# Side-chain swaps in a minibinder against a Spiroplasma S1 domain

The site on the S1 RNA-binding domain-containing protein from Spiroplasma posed a problem of mixed chemistry. Aromatic rings in its loops and aliphatic groups on its strands lay among serines and charges of both signs. A binder had to cover the nonpolar surfaces while compensating the polar groups for the water they lost.

Target sequence: MIKNNDNSVDGNTTDNSMTDVIEENNTKPVSFSVNQEIEVTPTGFKEYGVFCDCGNGYTGLVHISRITTKFVKNVSEYFTIGKPFTAKVIEVHEKTKKLSLSTKEFDLESNNSQN

Starting minibinder, 94 residues: MPEISPEALEVMRRIEREYRRRGDERRARAQRFVLRVVRGEVKYSRVKRYGLTEEDISFAKNAIYEYALERLGKSMEHRISLYLEVRRLVEAAN

In silico complex, binder last:
């Protein structure tokens, strides 16, 4: 008989799933956006770039071609493992939880060249 | 000794053509030099005779990753694989 849950003032109007999703933030994927600037933490160097922890289960790569507009001899001269830096998101791969990142838009200077 | 893949060769040819179309003869020359080196047609030691620097060669290799990203929409792993293929062959020729 009573098909309507108009008493639903509690259930429907307050049952905003976005709020609950936000509160469970650490267990659910967060969408990153292309061109977003995010803080990431380097976790490892390769000849071709730096791998980073981007949070929320995402791994990122700044390819050597995306570090700066200048010549890069060694990737490790621009980043320090464990020291956060700001990167621009170039691509978001939600299925694999991977980001393609760039610091080319930031005027980075070598910090390890004198070692 | 692995041979350069047909895909990597085609990417390098397309990059060279793009630079020439834009009138960027220096970058086109660098790209062609890298192509010839990875094919074993020219020794890397000839880089200075081509009027090129280590920076020019680095940009030519980087262009492979950039082109695969911006023009071909290849996955990140695929772009890395193409870049590394060329980088390894250039280094082996050095």
């Amino acid at each position: 008989m009573i098909k309507n849950n108009d008493n639903s003032v509690d259930g429907n109007t307050t049952d905003n799933s976005m709020t609950d999703v936000i509160e469970e933030n650490n267990t659910k994927p967060v969408s990153f956006s292309v061109n977003q600037e995010i803080e990431v933490t380097p976790t490892g160097f390769k000849e071709y770039g730096v791998f980073c922890d981007c949070g929320n289960g995402y791994t990122g790569l700044v390819h050597i071609s995306r570090i700066t507009t200048k010549f890069v001899k060694n990737v490790s001269e621009y980043f320090t493992i464990g020291k956060p830096f700001t990167a621009k998101v170039i691509e978001v791969h939600e299925k694999t939880k991977k980001l393609s990142l760039s610091t080319k838009e930031f005027d980075l200077e070598s910090n390890n060249s004198q070692n | 000794m692995p041979e350069i893949s047909p895909e990597a060769l085609e990417v390098m040819r397309r990059i060279e053509r793009e630079y020439r179309r834009r009138g960027d003869e220096r970058r086109a020359r660098a790209q062609r030099f890298v192509l010839r080196v990875v094919r074993g047609e020219v020794k890397y030691s000839r880089v200075k005779r081509y009027g090129l620097t280590e920076e020019d060669i680095s940009f030519a290799k980087n262009a492979i990753y950039e082109y695969a990203l911006e023009r071909l929409g290849k996955s990140m792993e695929h772009r890395i694989s193409l870049y590394l293929e060329v980088r390894r062959l250039v280094e082996a020729a050095n």

Every structure and binding effect described here was computed, so each is a plausible estimate and none is a measurement. The starting design met the target with its fourth and fifth helices. Each candidate carried a swap in the binder and was compared with the baseline, the best design up to that point.

(1) The first candidate carried Y65E, replacing a helix 4 tyrosine that rested against target H63. By the model's reckoning, it was a weaker binder than the baseline. No reliable placement on the target emerged for it. A charged, flexible glutamate was probably a poor substitute for a broad ring lying against a histidine.

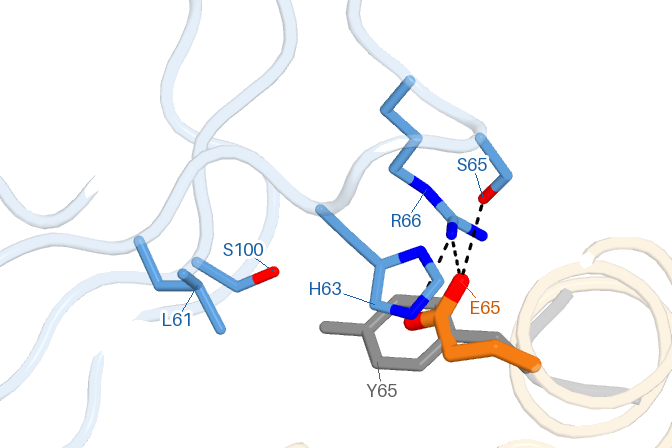
Y65E is shown near target L61, H63, S65, R66 and S100, with the old side chain gray, the new one orange and the target residues blue. Here and below, any dashes link polar atoms that lie close in one sampled model; some don't hold up in repeat predictions, and the text doesn't count them.

(2) Y65T exchanged the same tyrosine, the partner of target H63, for a small, branched alcohol. What it did, in essence, was reduce predicted binding. The docking was too uncertain to reveal new contacts, but the result suggested that an uncharged side chain with a hydroxyl was not enough to replace the ring.

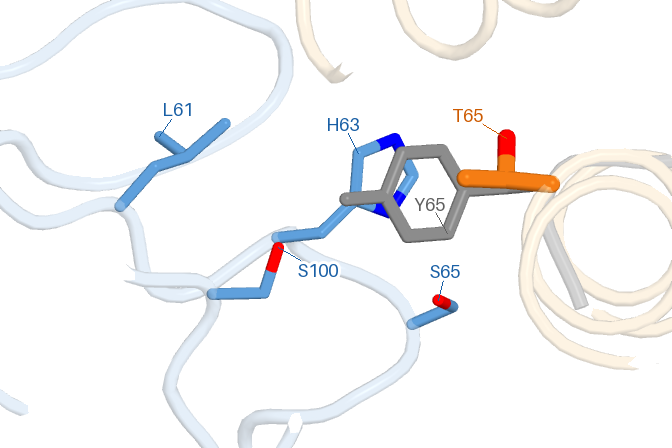
Y65T is shown with target L61, H63, S65 and S100.

(3) The next change was E66Q, at a helix 4 glutamate that lay against target S65, hydrogen-bonded to it and formed a salt bridge with target R66. The computed outcome for binding was a decline. The complex could not be modelled with confidence. Since glutamine preserves the size of glutamate and can still form hydrogen bonds, the missing negative charge was the likely cause.

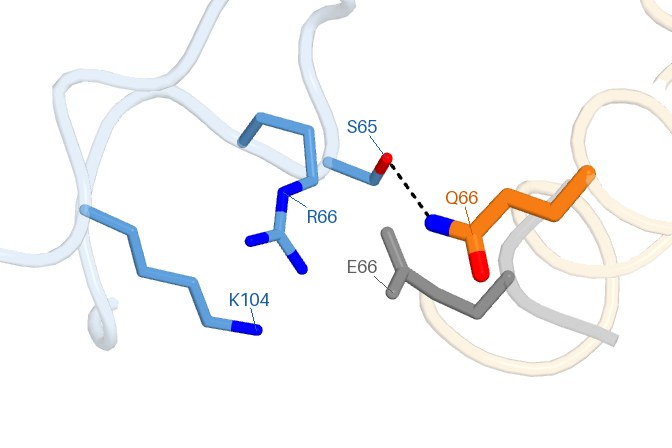
E66Q is shown with target S65, R66 and K104.

(4) E70D shortened a helix 4 glutamate that only grazed target R66. After the swap, the binder was predicted to hold the target about as tightly as the baseline did, and the baseline was retained. The aspartate found no lasting partner, so the original glancing contact had presumably contributed little in this design.

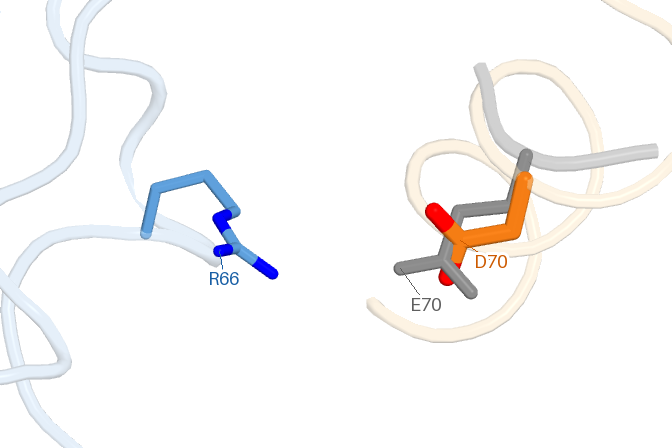
E70D is shown with target R66.

(5) E55D shortened another helix 4 glutamate, one that leaned on target F71. For this candidate, predicted affinity stayed level, and the swap was not adopted. Its position on the target was uncertain, however, so the contacts could not explain the tie, which was weak evidence that aspartate served equally well.

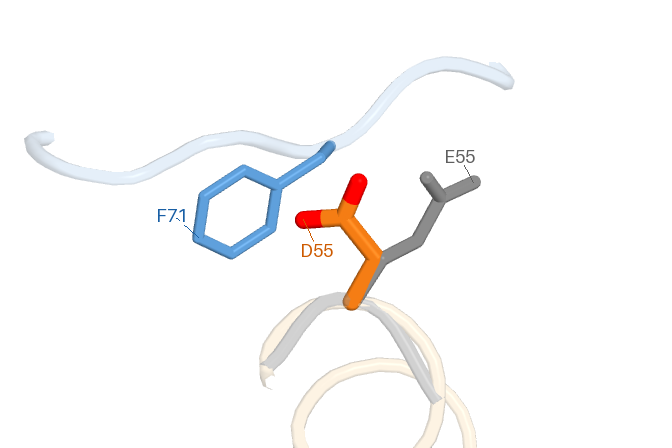
E55D is shown with target F71, the variant laid onto the earlier design's pose.

(6) Y65S put serine in place of the tyrosine beside target H63. With this swap, the complex was expected to be less stable, and no dependable binding arrangement was found. Glutamate, threonine and serine had all fallen short here, and the simplest shared explanation was the loss of a large aromatic surface.

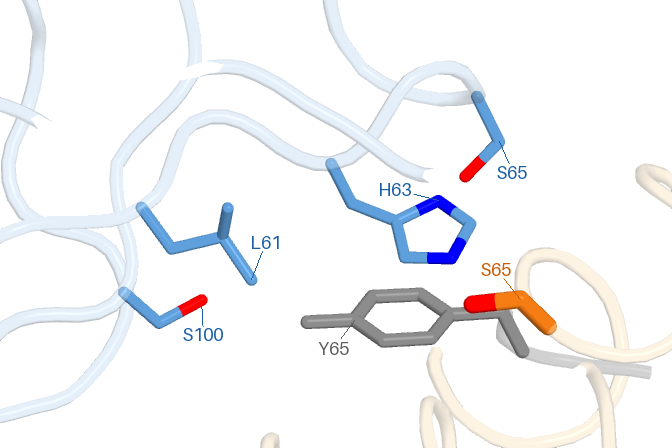
Y65S is shown with target L61, H63, S65 and S100.

(7) A68L enlarged a helix 4 alanine that had no persistent contact with the target. The model judged this candidate a weaker binder than the baseline and could not place it securely. Interface contacts offered no explanation, although leucine may have crowded the binder's own helices.

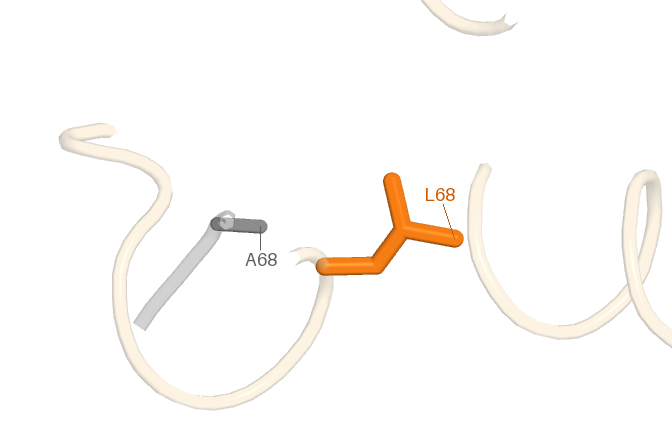
A68L is shown with no target residue close enough to be drawn.

(8) E77W placed tryptophan on helix 5, where glutamate had formed a salt bridge with target K98. In effect, it left predicted binding as it was, and the starting design remained the baseline. The salt bridge disappeared, and the indole merely brushed target Y48. Either the ion pair was worth little, as is common on wet surfaces, or the new contact offset its loss.

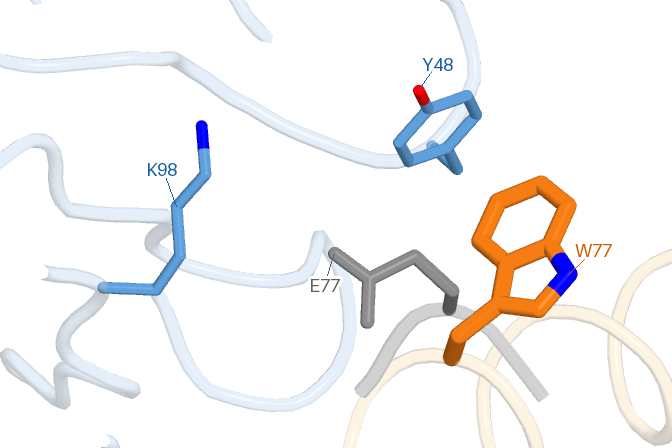
E77W is shown with target Y48 and K98.

(9) The swap M76E was made at a helix 5 methionine nestled against target L61, K98 and S100. The predicted outcome for binding was a large improvement, and this candidate became the baseline. The binder shifted on the target, and the glutamate kept contact with target L61, left K98 and formed a hydrogen bond to S100. That bond, together with the new seating, plausibly outweighed the repulsion from nearby target E91.

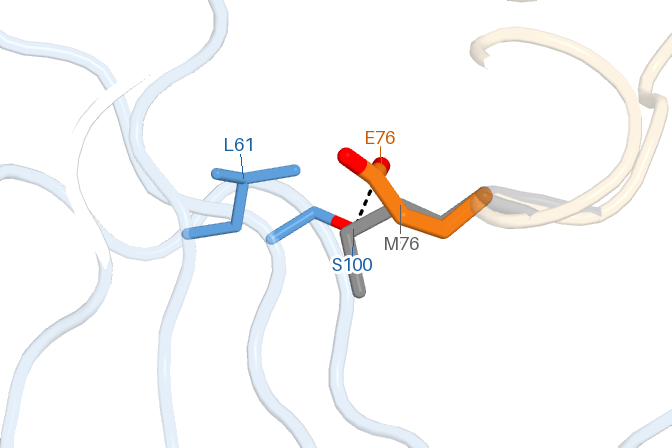
M76E is shown with target L61 and S100, the old binder laid onto the new pose.

(10) E76D shortened the newly adopted glutamate, which touched target L61, bonded to target S100 and lay near target E91. Afterward, the modelled binder held on more loosely than the baseline, so glutamate stayed. Aspartate preserved the hydrogen bond and avoided the like charge, but no longer reached target L61. Methionine had offered packing and aspartate a hydrogen bond, whereas glutamate apparently had the length and chemistry to supply both.

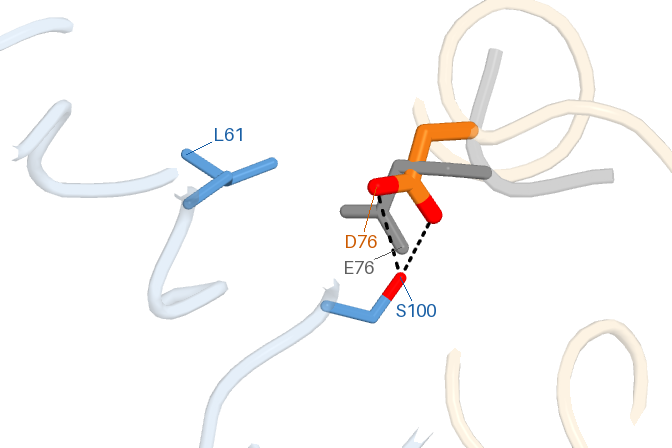
E76D is shown with target L61 and S100.

(11) S58Y introduced tyrosine at a helix 4 serine that touched target F71. Predicted affinity rose relative to the baseline, and the swap was carried forward alongside M76E. The tyrosine lay against target I64, F71 and V72 and hydrogen-bonded to the V72 backbone, probably suiting a nonpolar patch with a polar edge. The binder also moved, which may have contributed: its F59 met target F71, its L69 met target R66, and its E76 gained a backbone hydrogen bond with target E91, while its Y83 lost target I64.

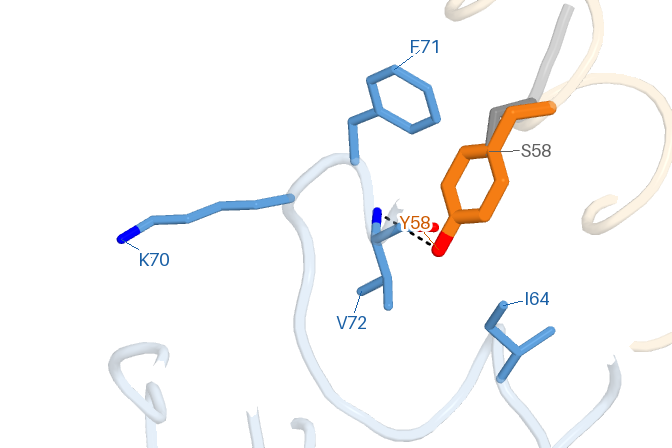
S58Y is shown with target I64, K70, F71 and V72.

(12) V47A trimmed a helix 3 valine that made no regular contact with the target. Once the binder acquired it, the complex was expected to be far less stable than that of the baseline. No trustworthy pose remained, and direct contacts did not account for the loss. The valine may have supported the fold that presented the binding helices.

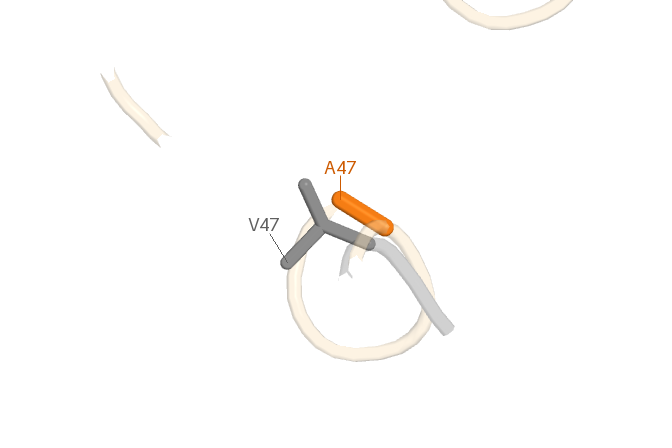
V47A is shown with no target residue within drawing distance.

(13) N62Q lengthened a helix 4 asparagine that sat against target S65. According to the model, this candidate was a far weaker binder than the baseline. Glutamine still touched the same serine, so the contacts left the decline unexplained. An extra methylene could have displaced the amide within a closely fitted polar region.

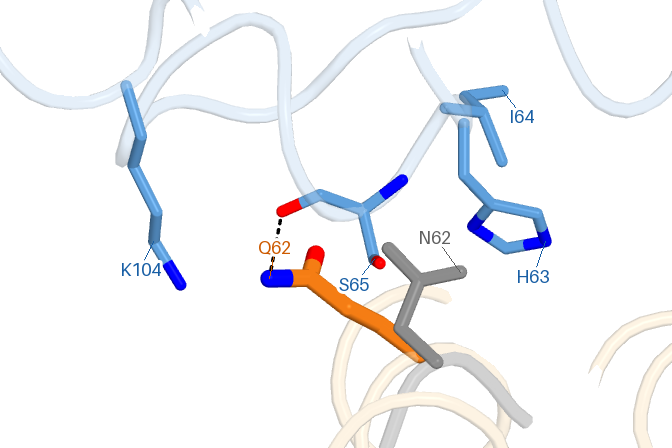
N62Q is shown with target H63, I64, S65 and K104.

(14) E54M substituted methionine for a helix 4 glutamate lying against target F71. Its effect was to reduce computed binding sharply. The binder changed position, and the methionine made no sustained contact with the target. Greater hydrophobicity thus did not secure contact with the neighboring ring, and the glutamate may have helped to set the binder's orientation.

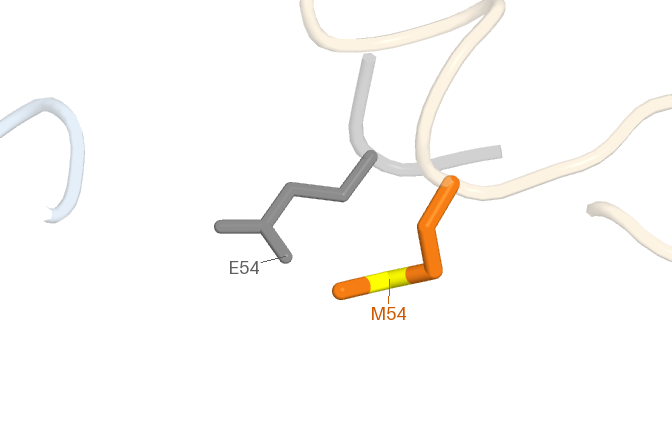
E54M is shown with the old binder laid onto the new pose and no target residue near enough to be drawn.

(15) Another change, N62D, replaced the asparagine beside target S65 with an acid of nearly the same shape. The predicted result was a steep decline in binding. Aspartate kept the serine contact, but binder E54 parted from target F71, and binder Y65 and L69 both lost target R66. Taken with N62Q, this suggested that the position required both the short reach and the neutral amide of asparagine.

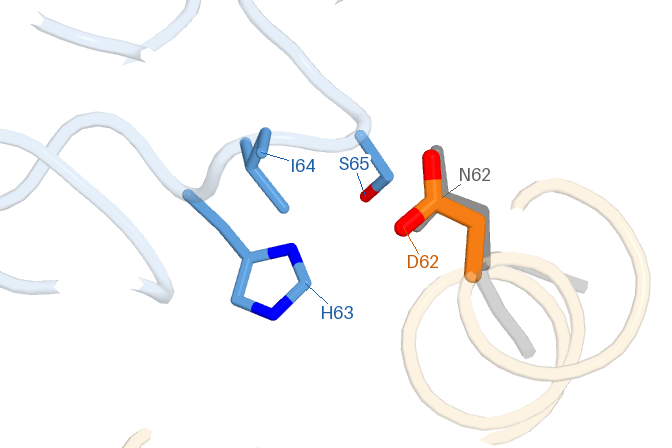
N62D is shown with target H63, I64 and S65.

(16) E91N neutralized the binder's own E91, on helix 5, which lay close to the similarly charged target E47. After the swap, the binder was expected to hold on about as tightly as the baseline, which was kept. Asparagine made no stable target contact. The repulsion had probably been mild, perhaps because water screened it near the end of the helix.

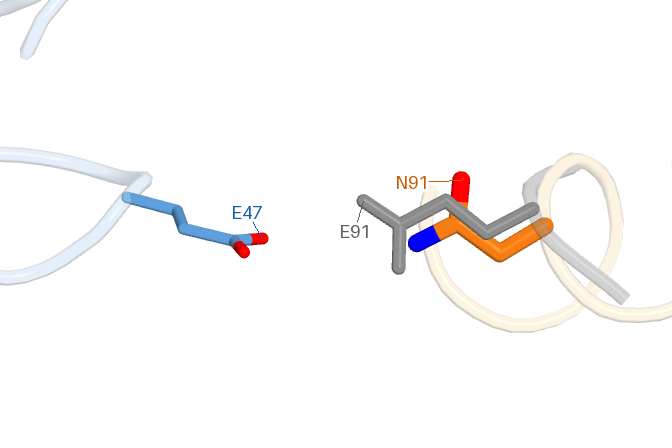
Binder swap E91N is shown with target E47.

The best design overall was S58Y+M76E. It was predicted to bind far better than the starting design, and its interface was modelled with confidence.

Final sequence: MPEISPEALEVMRRIEREYRRRGDERRARAQRFVLRVVRGEVKYSRVKRYGLTEEDIYFAKNAIYEYALERLGKSEEHRISLYLEVRRLVEAAN

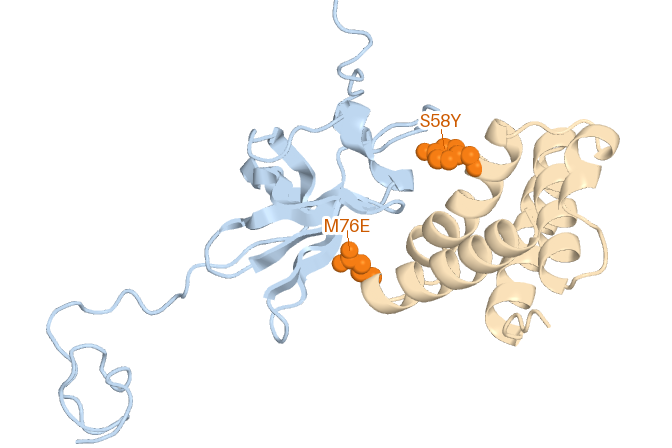
The whole final complex is shown with the target pale blue, the binder pale orange and the side chains that differ from the start as orange spheres.

For this target, the predictions favored side chains that combined packing with a hydrogen bond. On the binder, these were tyrosine at 58, against target I64, F71 and V72, and glutamate at 76, bonded to target S100 and, through a backbone bond, to target E91. Along helix 4 they also favored keeping glutamate at 54 beside target F71, asparagine at 62 beside target S65, an aromatic ring at 65 against target H63, and an acid at 66, which finally paired with target R66 and K104. On helix 5 of the final model, binder I80 covered target L61, which binder E76 no longer did. Binder Y83 and L84 met target Y48, and binder R79 and R87 paired with target E91 and E47, respectively, although these five binder positions were never varied.

The predictions weighed against small or acidic replacements at binder position 65, a neutral amide at 66, a shorter acid at 76, methionine at 54 and even close relatives of asparagine at 62. They also disfavored enlarging binder A68 or trimming binder V47, though neither steadily touched the target. The swaps tried at binder positions 55, 70, 77 and 91 offered no predicted advantage.